Shaping a nanobody against 4-carboxymuconolactone decarboxylase

The target, 4-carboxymuconolactone decarboxylase from Pseudomonadota: MSDSAFDDNERFLAGLALRKQVLGESHVERSMTAALDDPFLRPIQQMTVEFGWGQVWNRPGLPLKVRSFLSVAFLAALGKHAELRTHIRGALNNGATPEELSEVLLQAAVYCGMPVGLECFRIAKEVLDERPTE

The starting nanobody: QVQLVESGGGLVQAGGSLRLSCAASGSIDNIILSGWYRQAPGKQRELVATILNNGNTYYADSVKGRFTISRDNAKNTVYLQMNSLKPEDTAVYYCRHLIIRGGYLTFYWGQGTQVTVSS

The two are predicted to dock like this:
Amino acid sequence: MSDSAFDDNERFLAGLALRKQVLGESHVERSMTAALDDPFLRPIQQMTVEFGWGQVWNRPGLPLKVRSFLSVAFLAALGKHAELRTHIRGALNNGATPEELSEVLLQAAVYCGMPVGLECFRIAKEVLDERPTE
Amino acid sequence: QVQLVESGGGLVQAGGSLRLSCAASGSIDNIILSGWYRQAPGKQRELVATILNNGNTYYADSVKGRFTISRDNAKNTVYLQMNSLKPEDTAVYYCRHLIIRGGYLTFYWGQGTQVTVSS
Repeated sequence: MSDSAFDDNERFLAGLALRKQVLGESHVERSMTAALDDPFLRPIQQMTVEFGWGQVWNRPGLPLKVRSFLSVAFLAALGKHAELRTHIRGALNNGATPEELSEVLLQAAVYCGMPVGLECFRIAKEVLDERPTE
Repeated sequence: QVQLVESGGGLVQAGGSLRLSCAASGSIDNIILSGWYRQAPGKQRELVATILNNGNTYYADSVKGRFTISRDNAKNTVYLQMNSLKPEDTAVYYCRHLIIRGGYLTFYWGQGTQVTVSS
């Protein structure tokens, strides 16, 4: 009954709820399901949910949108494009506008290099083109 | 700002049922997680049940099969249906919400409602 593949402690549950709110239910469900199917993936998912989302993202000191902007900037700088795409969607879910995302990526471009900026703008445009316009 | 008001506590005989409600009011963008906690005299506050915004529920082993948490999103209200009550369930019950308000994330607690189960 309580034999979950994860430690369903209070921090983990809050982190899971918040991660789904920000990054989207289906994205998170796929990641969690993959970890159920492969025990190798469970520890990193436990840490991601419990500490990343349940400890840091759950802190009241910054608006969720600002945390999304920081994440987008870090992932752009690191060249983590799959994660960048996910967090651009998360920023939009947190109320970011395309203009605000442009400002974040411009900042990253001048600090991290124009090739970073050009590539991340292409990725952001792809994400924006996926969304309904109505 | 945000206020949580619990109701539905009281005195009940063992084997009986109670339904607790916790209504949230104020400036709320979203409630992403809700939970019920209890604190018996001389004990630490413990998590009883949790419901996530997607409807998934989690229960302490001591209440599984007897208690049910549910939520009415339109009313920003969370419920705890408590069946087959035992004297060991006697405690002050608190609701807790994780709420997005003005783009910020904060936990809010209710004031608590007494549940007393007589043998």

The site on the target includes a helical stretch from Glu10 to Gln21, nearby Glu25 and Glu29, and a second patch from Trp57 through a loop to Leu64. Residues are numbered sequentially along each chain, without an antibody numbering scheme. All structures and outcomes here are computed rather than measured, and real binding could differ. Each mutant is made from the best design so far and compared with it.

Q: What happens if we change the nanobody's tyrosine 58 to isoleucine and tyrosine 104 to leucine?

A: Predicted affinity decreases sharply. Tyr58 in CDR2 lay against the target's Asp8 and Leu13, and Tyr104 in CDR3 against its Leu62 and Pro63. Without both rings, the model cannot place the nanobody reliably. Either loss could be responsible, and both tyrosines stay.

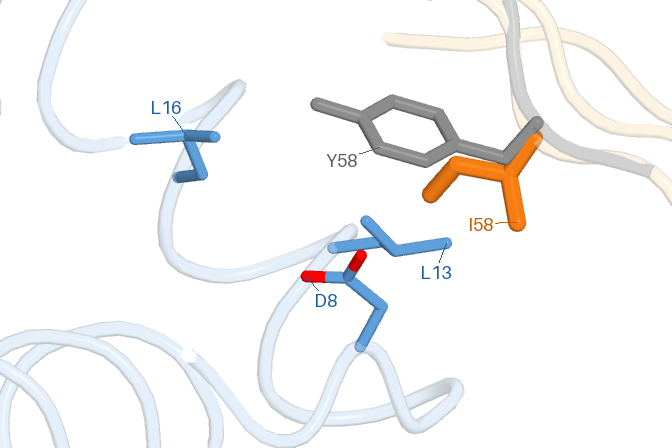
Tyrosine 58 to isoleucine, overlaid on the earlier pose near Asp8, Leu13 and Leu16, with the old side chain gray, the new one orange and target residues blue. Here and below, any dashes link polar atoms that lie close in one sampled model; a bond that most other predictions lack is treated as absent in the text.

Q: What about leucine 33 to tyrosine, in CDR1?

A: This mutant is predicted to bind more tightly and becomes the best design so far. Leucine touched the target's Leu13, Ala14 and Ala17, while tyrosine keeps only Leu13 and Ala14. A broad ring may cover that nonpolar helix face better, though the contacts alone do not show why it helps.

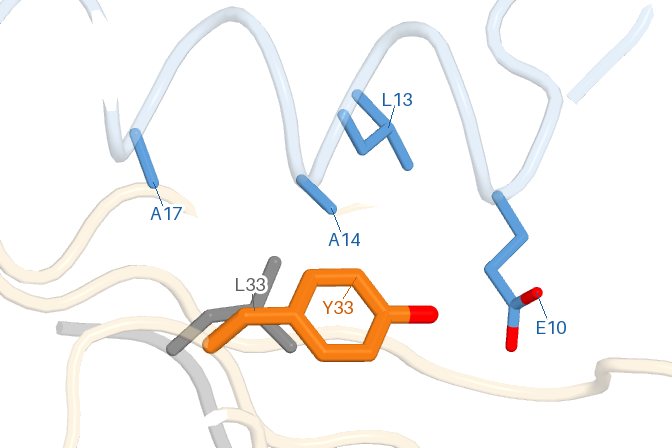
Leucine 33 to tyrosine, with target Glu10, Leu13, Ala14 and Ala17.

Q: In CDR3, how does leucine 105 to arginine fare?

A: It is predicted to diminish binding greatly, so leucine stays. Leu105 nestles among the target's Leu18, Asn58 and Leu64. Arginine hydrogen-bonds to Asn58, including its backbone, and reaches Arg59, but leaves Leu18. The new bonds probably cannot repay lost hydrophobic contact and a positive charge beside another arginine.

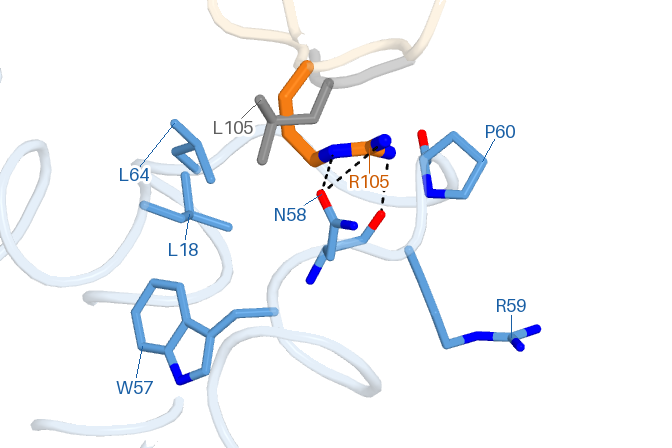
Leucine 105 to arginine, with target Leu18, Asn58, Arg59 and Leu64.

Q: Suppose we change asparagine 30 to phenylalanine?

A: The mutant is less likely to bind, by the model, and is dropped. Asn30 in CDR1 hydrogen-bonds to the target's Gln21, whereas a phenyl ring can only lean on it. The nanobody's Ile100 also loses touch with Gln21. That amide seems to prefer a polar partner here.

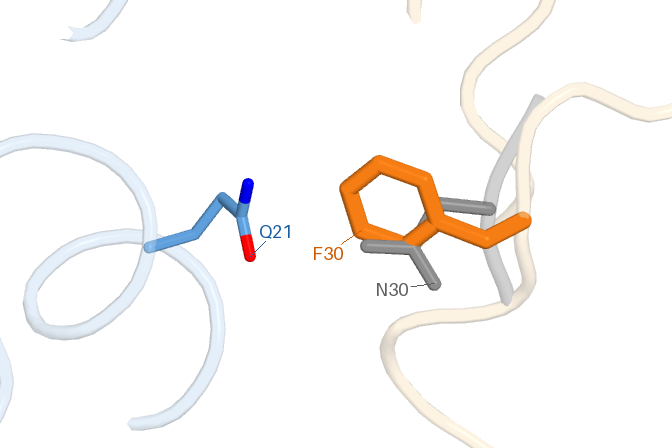
Asparagine 30 to phenylalanine, beside target Gln21.

Q: And tyrosine 58 to tryptophan?

A: Predicted affinity decreases, and tyrosine is retained. Both rings rest on the target's Asp8 and Leu13, so the contacts leave the difference unexplained. The larger indole may simply fit less comfortably.

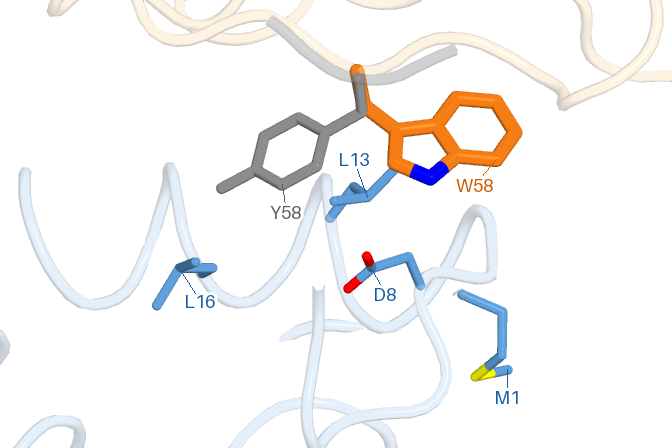
Tyrosine 58 to tryptophan, with target Met1, Asp8, Leu13 and Leu16.

Q: What does asparagine 54 to aspartate do in CDR2?

A: It is predicted to boost binding, giving a new best design so far. Asparagine hydrogen-bonded to the target's Glu25. Aspartate gives up that bond and forms a salt bridge with the target's Lys20. It also sits close to the like charges of Glu25 and Glu29, but the attraction apparently outweighs the repulsion.

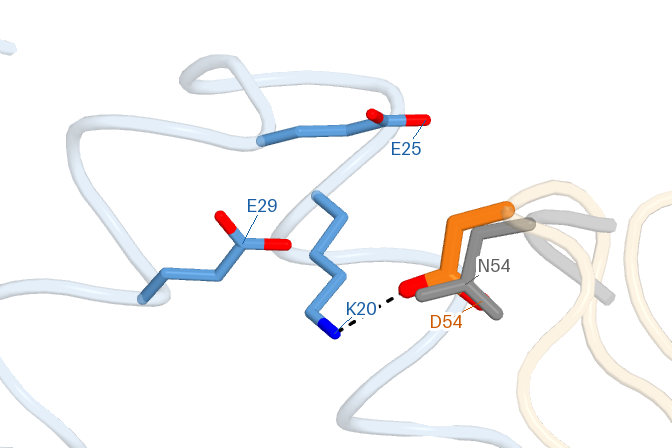
Asparagine 54 to aspartate, with target Lys20, Glu25 and Glu29.

Q: What comes of phenylalanine 107 to tyrosine?

A: Predicted affinity is essentially unchanged, so phenylalanine remains. This CDR3 ring only grazed the target's Ala14 and Asn58, and the added hydroxyl hydrogen-bonds to Asn58. Such a bond may do little more than replace one with water.

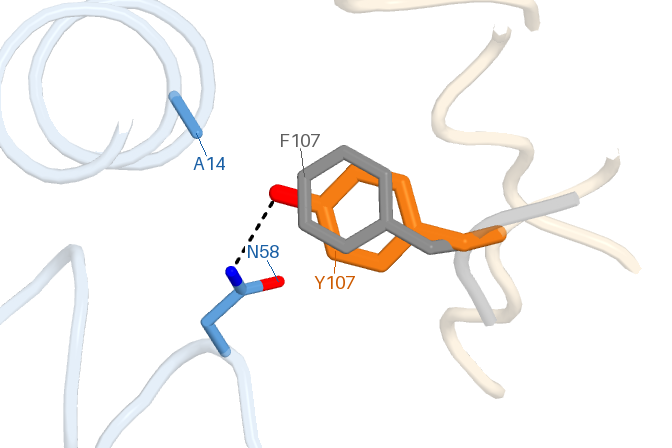
Phenylalanine 107 to tyrosine, with target Ala14 and Asn58.

Q: How about leucine 105 to phenylalanine?

A: This mutant is predicted to bind more weakly and is set aside. The ring keeps the target's Leu18 and Leu64 but loses Asn58. The nanobody's Leu98 and Tyr104 gain contacts, while its Leu52 leaves target Leu13 and its Asn53 loses a hydrogen bond to Gln21. Extra bulk seems to shift the whole fit.

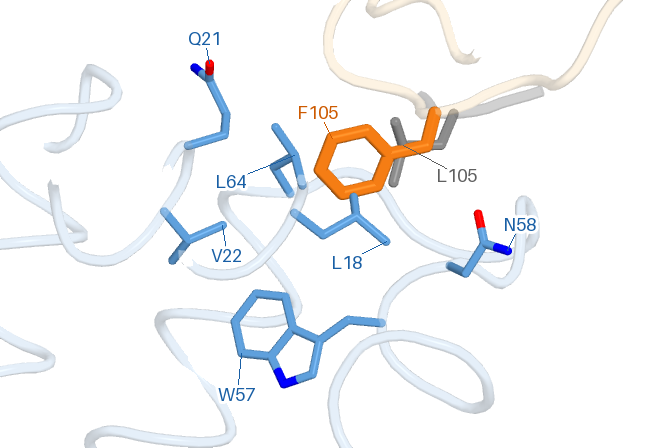
Leucine 105 to phenylalanine, with target Leu18, Gln21, Asn58 and Leu64.

Q: What if we change threonine 50 to aspartate, in CDR2?

A: By the model, the mutant is far less likely to bind, and no dependable complex emerges. Thr50 sits against the target's Leu13, where a carboxylate would probably be stripped of water with nothing to balance its charge. Threonine stays.

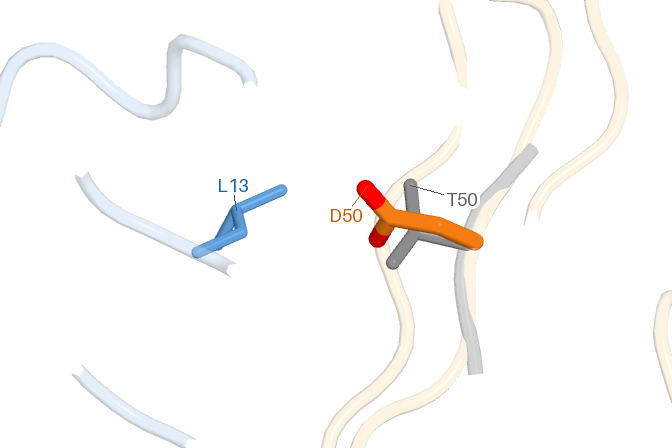
Threonine 50 to aspartate, overlaid on the earlier pose beside target Leu13.

Q: Turning to CDR3, what of glycine 103 to arginine?

A: Predicted affinity drops steeply, and glycine is kept. The backbone of Gly103 hydrogen-bonds to the backbone of the target's Leu64, but with arginine the model settles on no convincing arrangement. A long, positive side chain may be hard to accommodate where the two chains come so close.

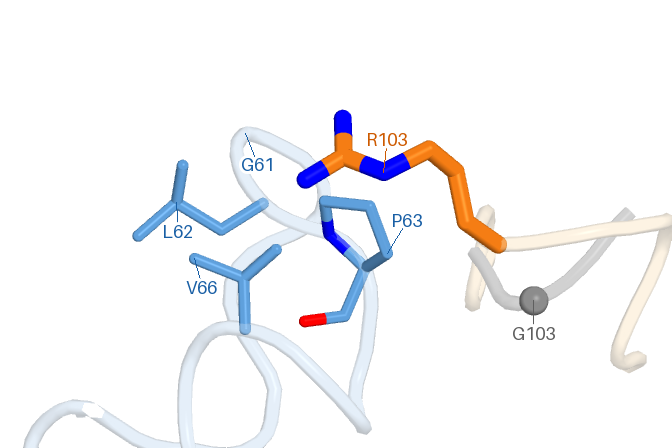
Glycine 103 to arginine, overlaid on the earlier pose with target Gly61, Leu62, Pro63 and Val66.

Q: What follows from tyrosine 33 to proline?

A: The replacement is predicted to diminish binding severely and is discarded. Proline touches the target's Ala17 instead of Leu13 and Ala14. The nanobody's Leu47 and Leu52 lose their contacts with Glu10 and Leu13, despite gains by its Arg96 and Phe107. Proline probably covers too little of the helix and may also distort CDR1.

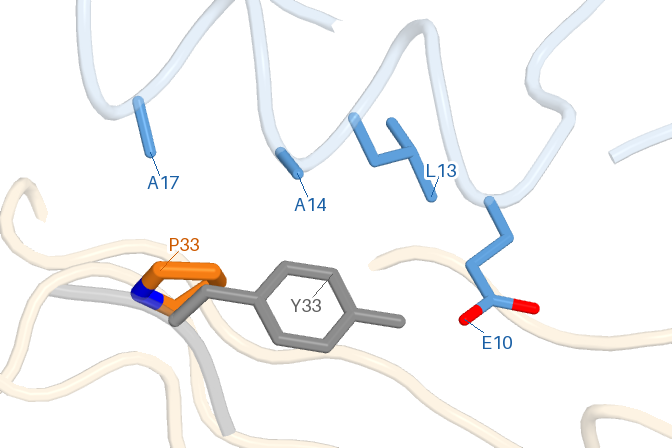
Tyrosine 33 to proline, with target Glu10, Leu13, Ala14 and Ala17.

Q: Now take asparagine 30 to lysine together with leucine 105 to valine. What happens?

A: Predicted affinity increases, and the pair is carried into the best design so far. Lys30 preserves the hydrogen bond to the target's Gln21 and also lies along that residue. Val105 holds target Leu18 and Asn58 while releasing Leu64, and the nanobody's Phe107 settles against Ala14. Since the replacements arrive together, neither can claim the gain alone.

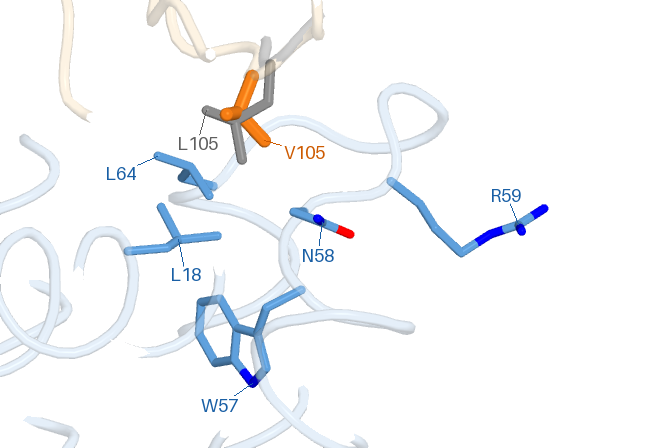
Leucine 105 to valine, with target Leu18, Trp57, Asn58 and Leu64.

Q: Where does tyrosine 33 to asparagine lead?

A: The mutant is predicted to bind much more weakly, so Tyr33 stays. Where the ring covered the target's Leu13 and Ala14, the small amide merely brushes them and Ala17. The nanobody's Tyr37 loses its hydrogen bond to Glu10, and its Leu52 parts from Leu13. As with proline, a large side chain here seems needed to support neighboring contacts.

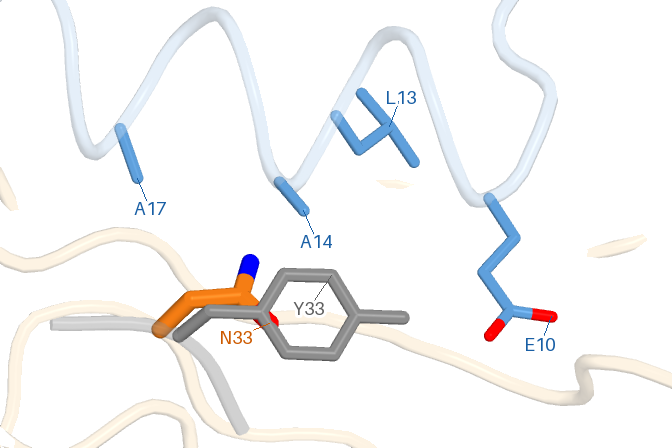
Tyrosine 33 to asparagine, with target Glu10, Leu13, Ala14 and Ala17.

Q: Consider glycine 103 to isoleucine. How does it do?

A: It is less likely to bind, by the model, and is not adopted. The backbone bond to the target's Leu64 survives, and isoleucine adds contact with Pro63. However, the nanobody's Lys30 and Ile32 no longer rest on Gln21, nor its Ile100 on Leu64, although its Leu98 reaches Asn58. The branched side chain may nudge the nanobody out of position.

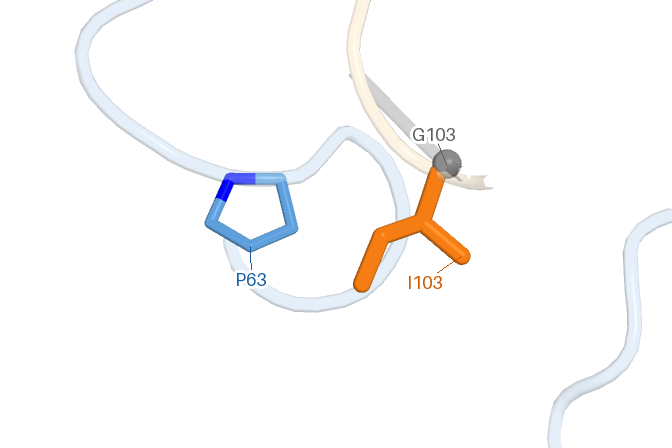
Glycine 103 to isoleucine, beside target Pro63.

Q: And glycine 103 to aspartate?

A: Predicted affinity holds about level, and glycine remains. Aspartate keeps the backbone bond, touches the target's Pro63 and Leu64, and accepts hydrogen bonds from the backbone of Leu64 and Lys65. These gains may be offset as the nanobody's Lys30 and Ile32 ease away from Gln21. Unlike arginine or isoleucine, this short acidic side chain appears tolerated.

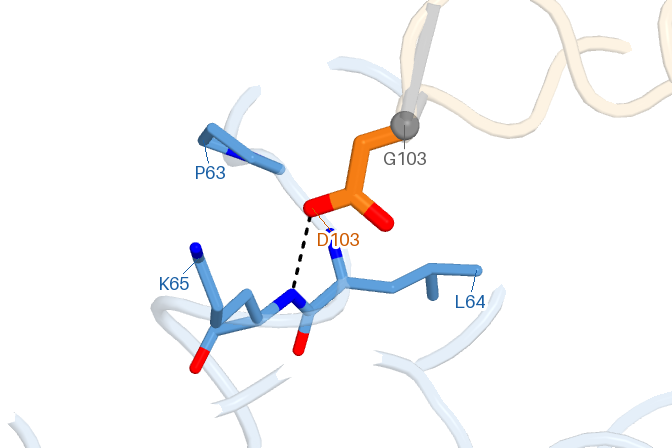
Glycine 103 to aspartate, with target Pro63, Leu64 and Lys65.

Q: What is the effect of tyrosine 33 to leucine along with valine 105 to aspartate?

A: The mutant is far less likely to bind, by the model, which finds no trustworthy placement, and neither replacement is kept. Tyr33 had covered the target's Leu13 and Ala14, and Val105 its Leu18 and Asn58. The starting design docked with Leu33, so a charge beside Leu18 is the stronger suspect, but the pair cannot separate the two.

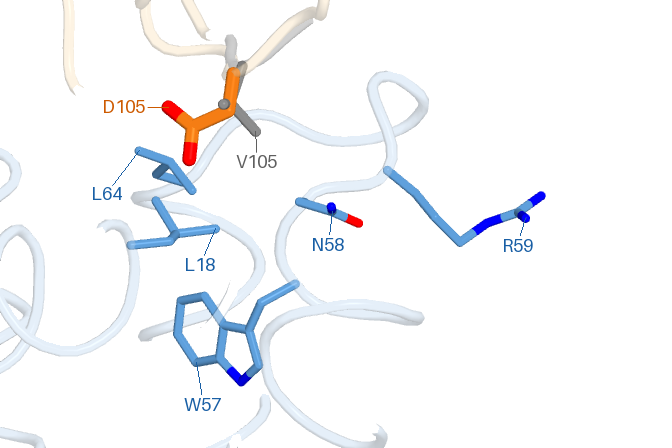
Valine 105 to aspartate, overlaid on the earlier pose with target Leu18, Asn58 and Leu64.

Q: What about valine 105 to isoleucine?

A: The mutant is predicted to bind about as tightly, and valine stays. Isoleucine keeps the target's Leu18 and Asn58 and reaches Leu64 as well. That extra contact appears to matter little, provided the side chain is aliphatic and modest in size.

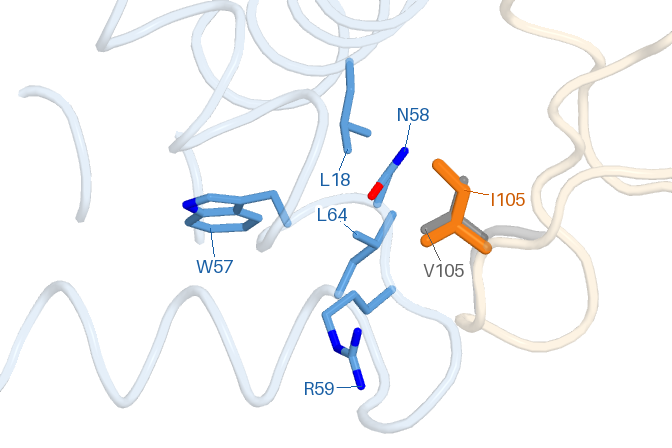
Valine 105 to isoleucine, with target Leu18, Asn58 and Leu64.

Q: How does threonine 106 to leucine turn out?

A: Predicted affinity hardly moves, so threonine is retained. Either CDR3 side chain only skims the target's Pro60, which suggests little to gain here. The nanobody's Lys30 and Leu52 lose some contact with Gln21 and Leu13, at no evident cost.

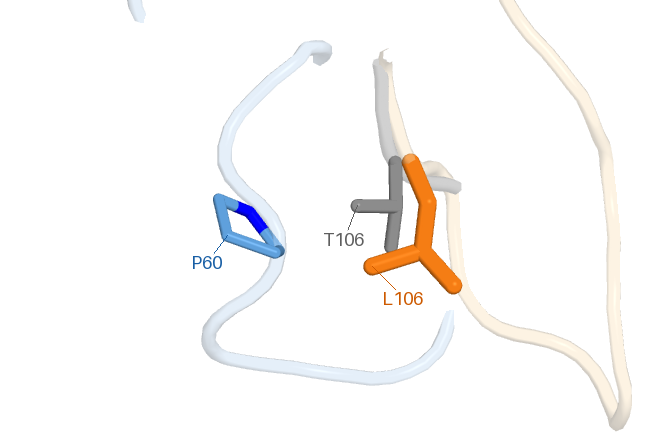
Threonine 106 to leucine, beside target Pro60.

The best design overall carries asparagine 30 to lysine, leucine 33 to tyrosine, asparagine 54 to aspartate and leucine 105 to valine. It is predicted to bind much more tightly than the starting nanobody, and the model is confident in its interface.

Its sequence: QVQLVESGGGLVQAGGSLRLSCAASGSIDKIIYSGWYRQAPGKQRELVATILNDGNTYYADSVKGRFTISRDNAKNTVYLQMNSLKPEDTAVYYCRHLIIRGGYVTFYWGQGTQVTVSS

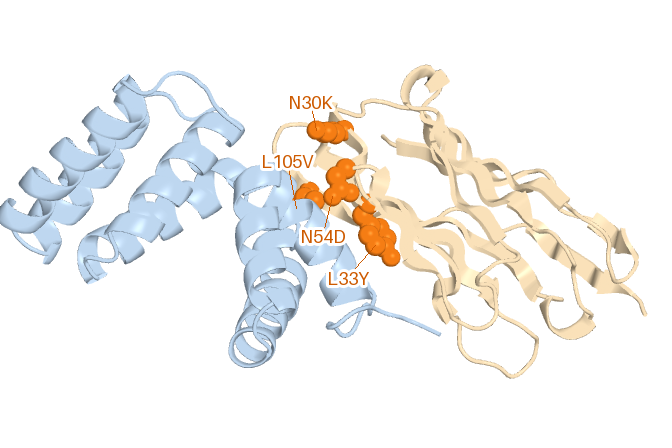
The final complex, with the target pale blue, the nanobody pale orange and side chains that differ from the start as orange spheres.

What, then, does this target want? The predictions favor covering its nonpolar helix face around Leu13, Ala14 and Ala17 with the nanobody's Tyr33, supported by Ile32, Thr50, Leu52 and Tyr58. Around that core they favor matched polar partners: Tyr37 and Arg96 for the target's Glu10, Asp54 for its Lys20, and hydrogen-bonding side chains at 30 and 53 for its Gln21. In CDR3, they favor valine or isoleucine at 105 against target Leu18, and glycine or aspartate at 103, pairing backbones with Leu64, while Tyr104 lies along the target's loop.

They disfavor charge at nanobody positions 50 and 105, proline or asparagine at 33, phenylalanine at 30 or 105, tryptophan at 58, arginine or isoleucine at 103, and giving up the rings at 58 and 104 together. Throughout, an added contact is expected to help only if it outweighs what the rest of the interface gives up.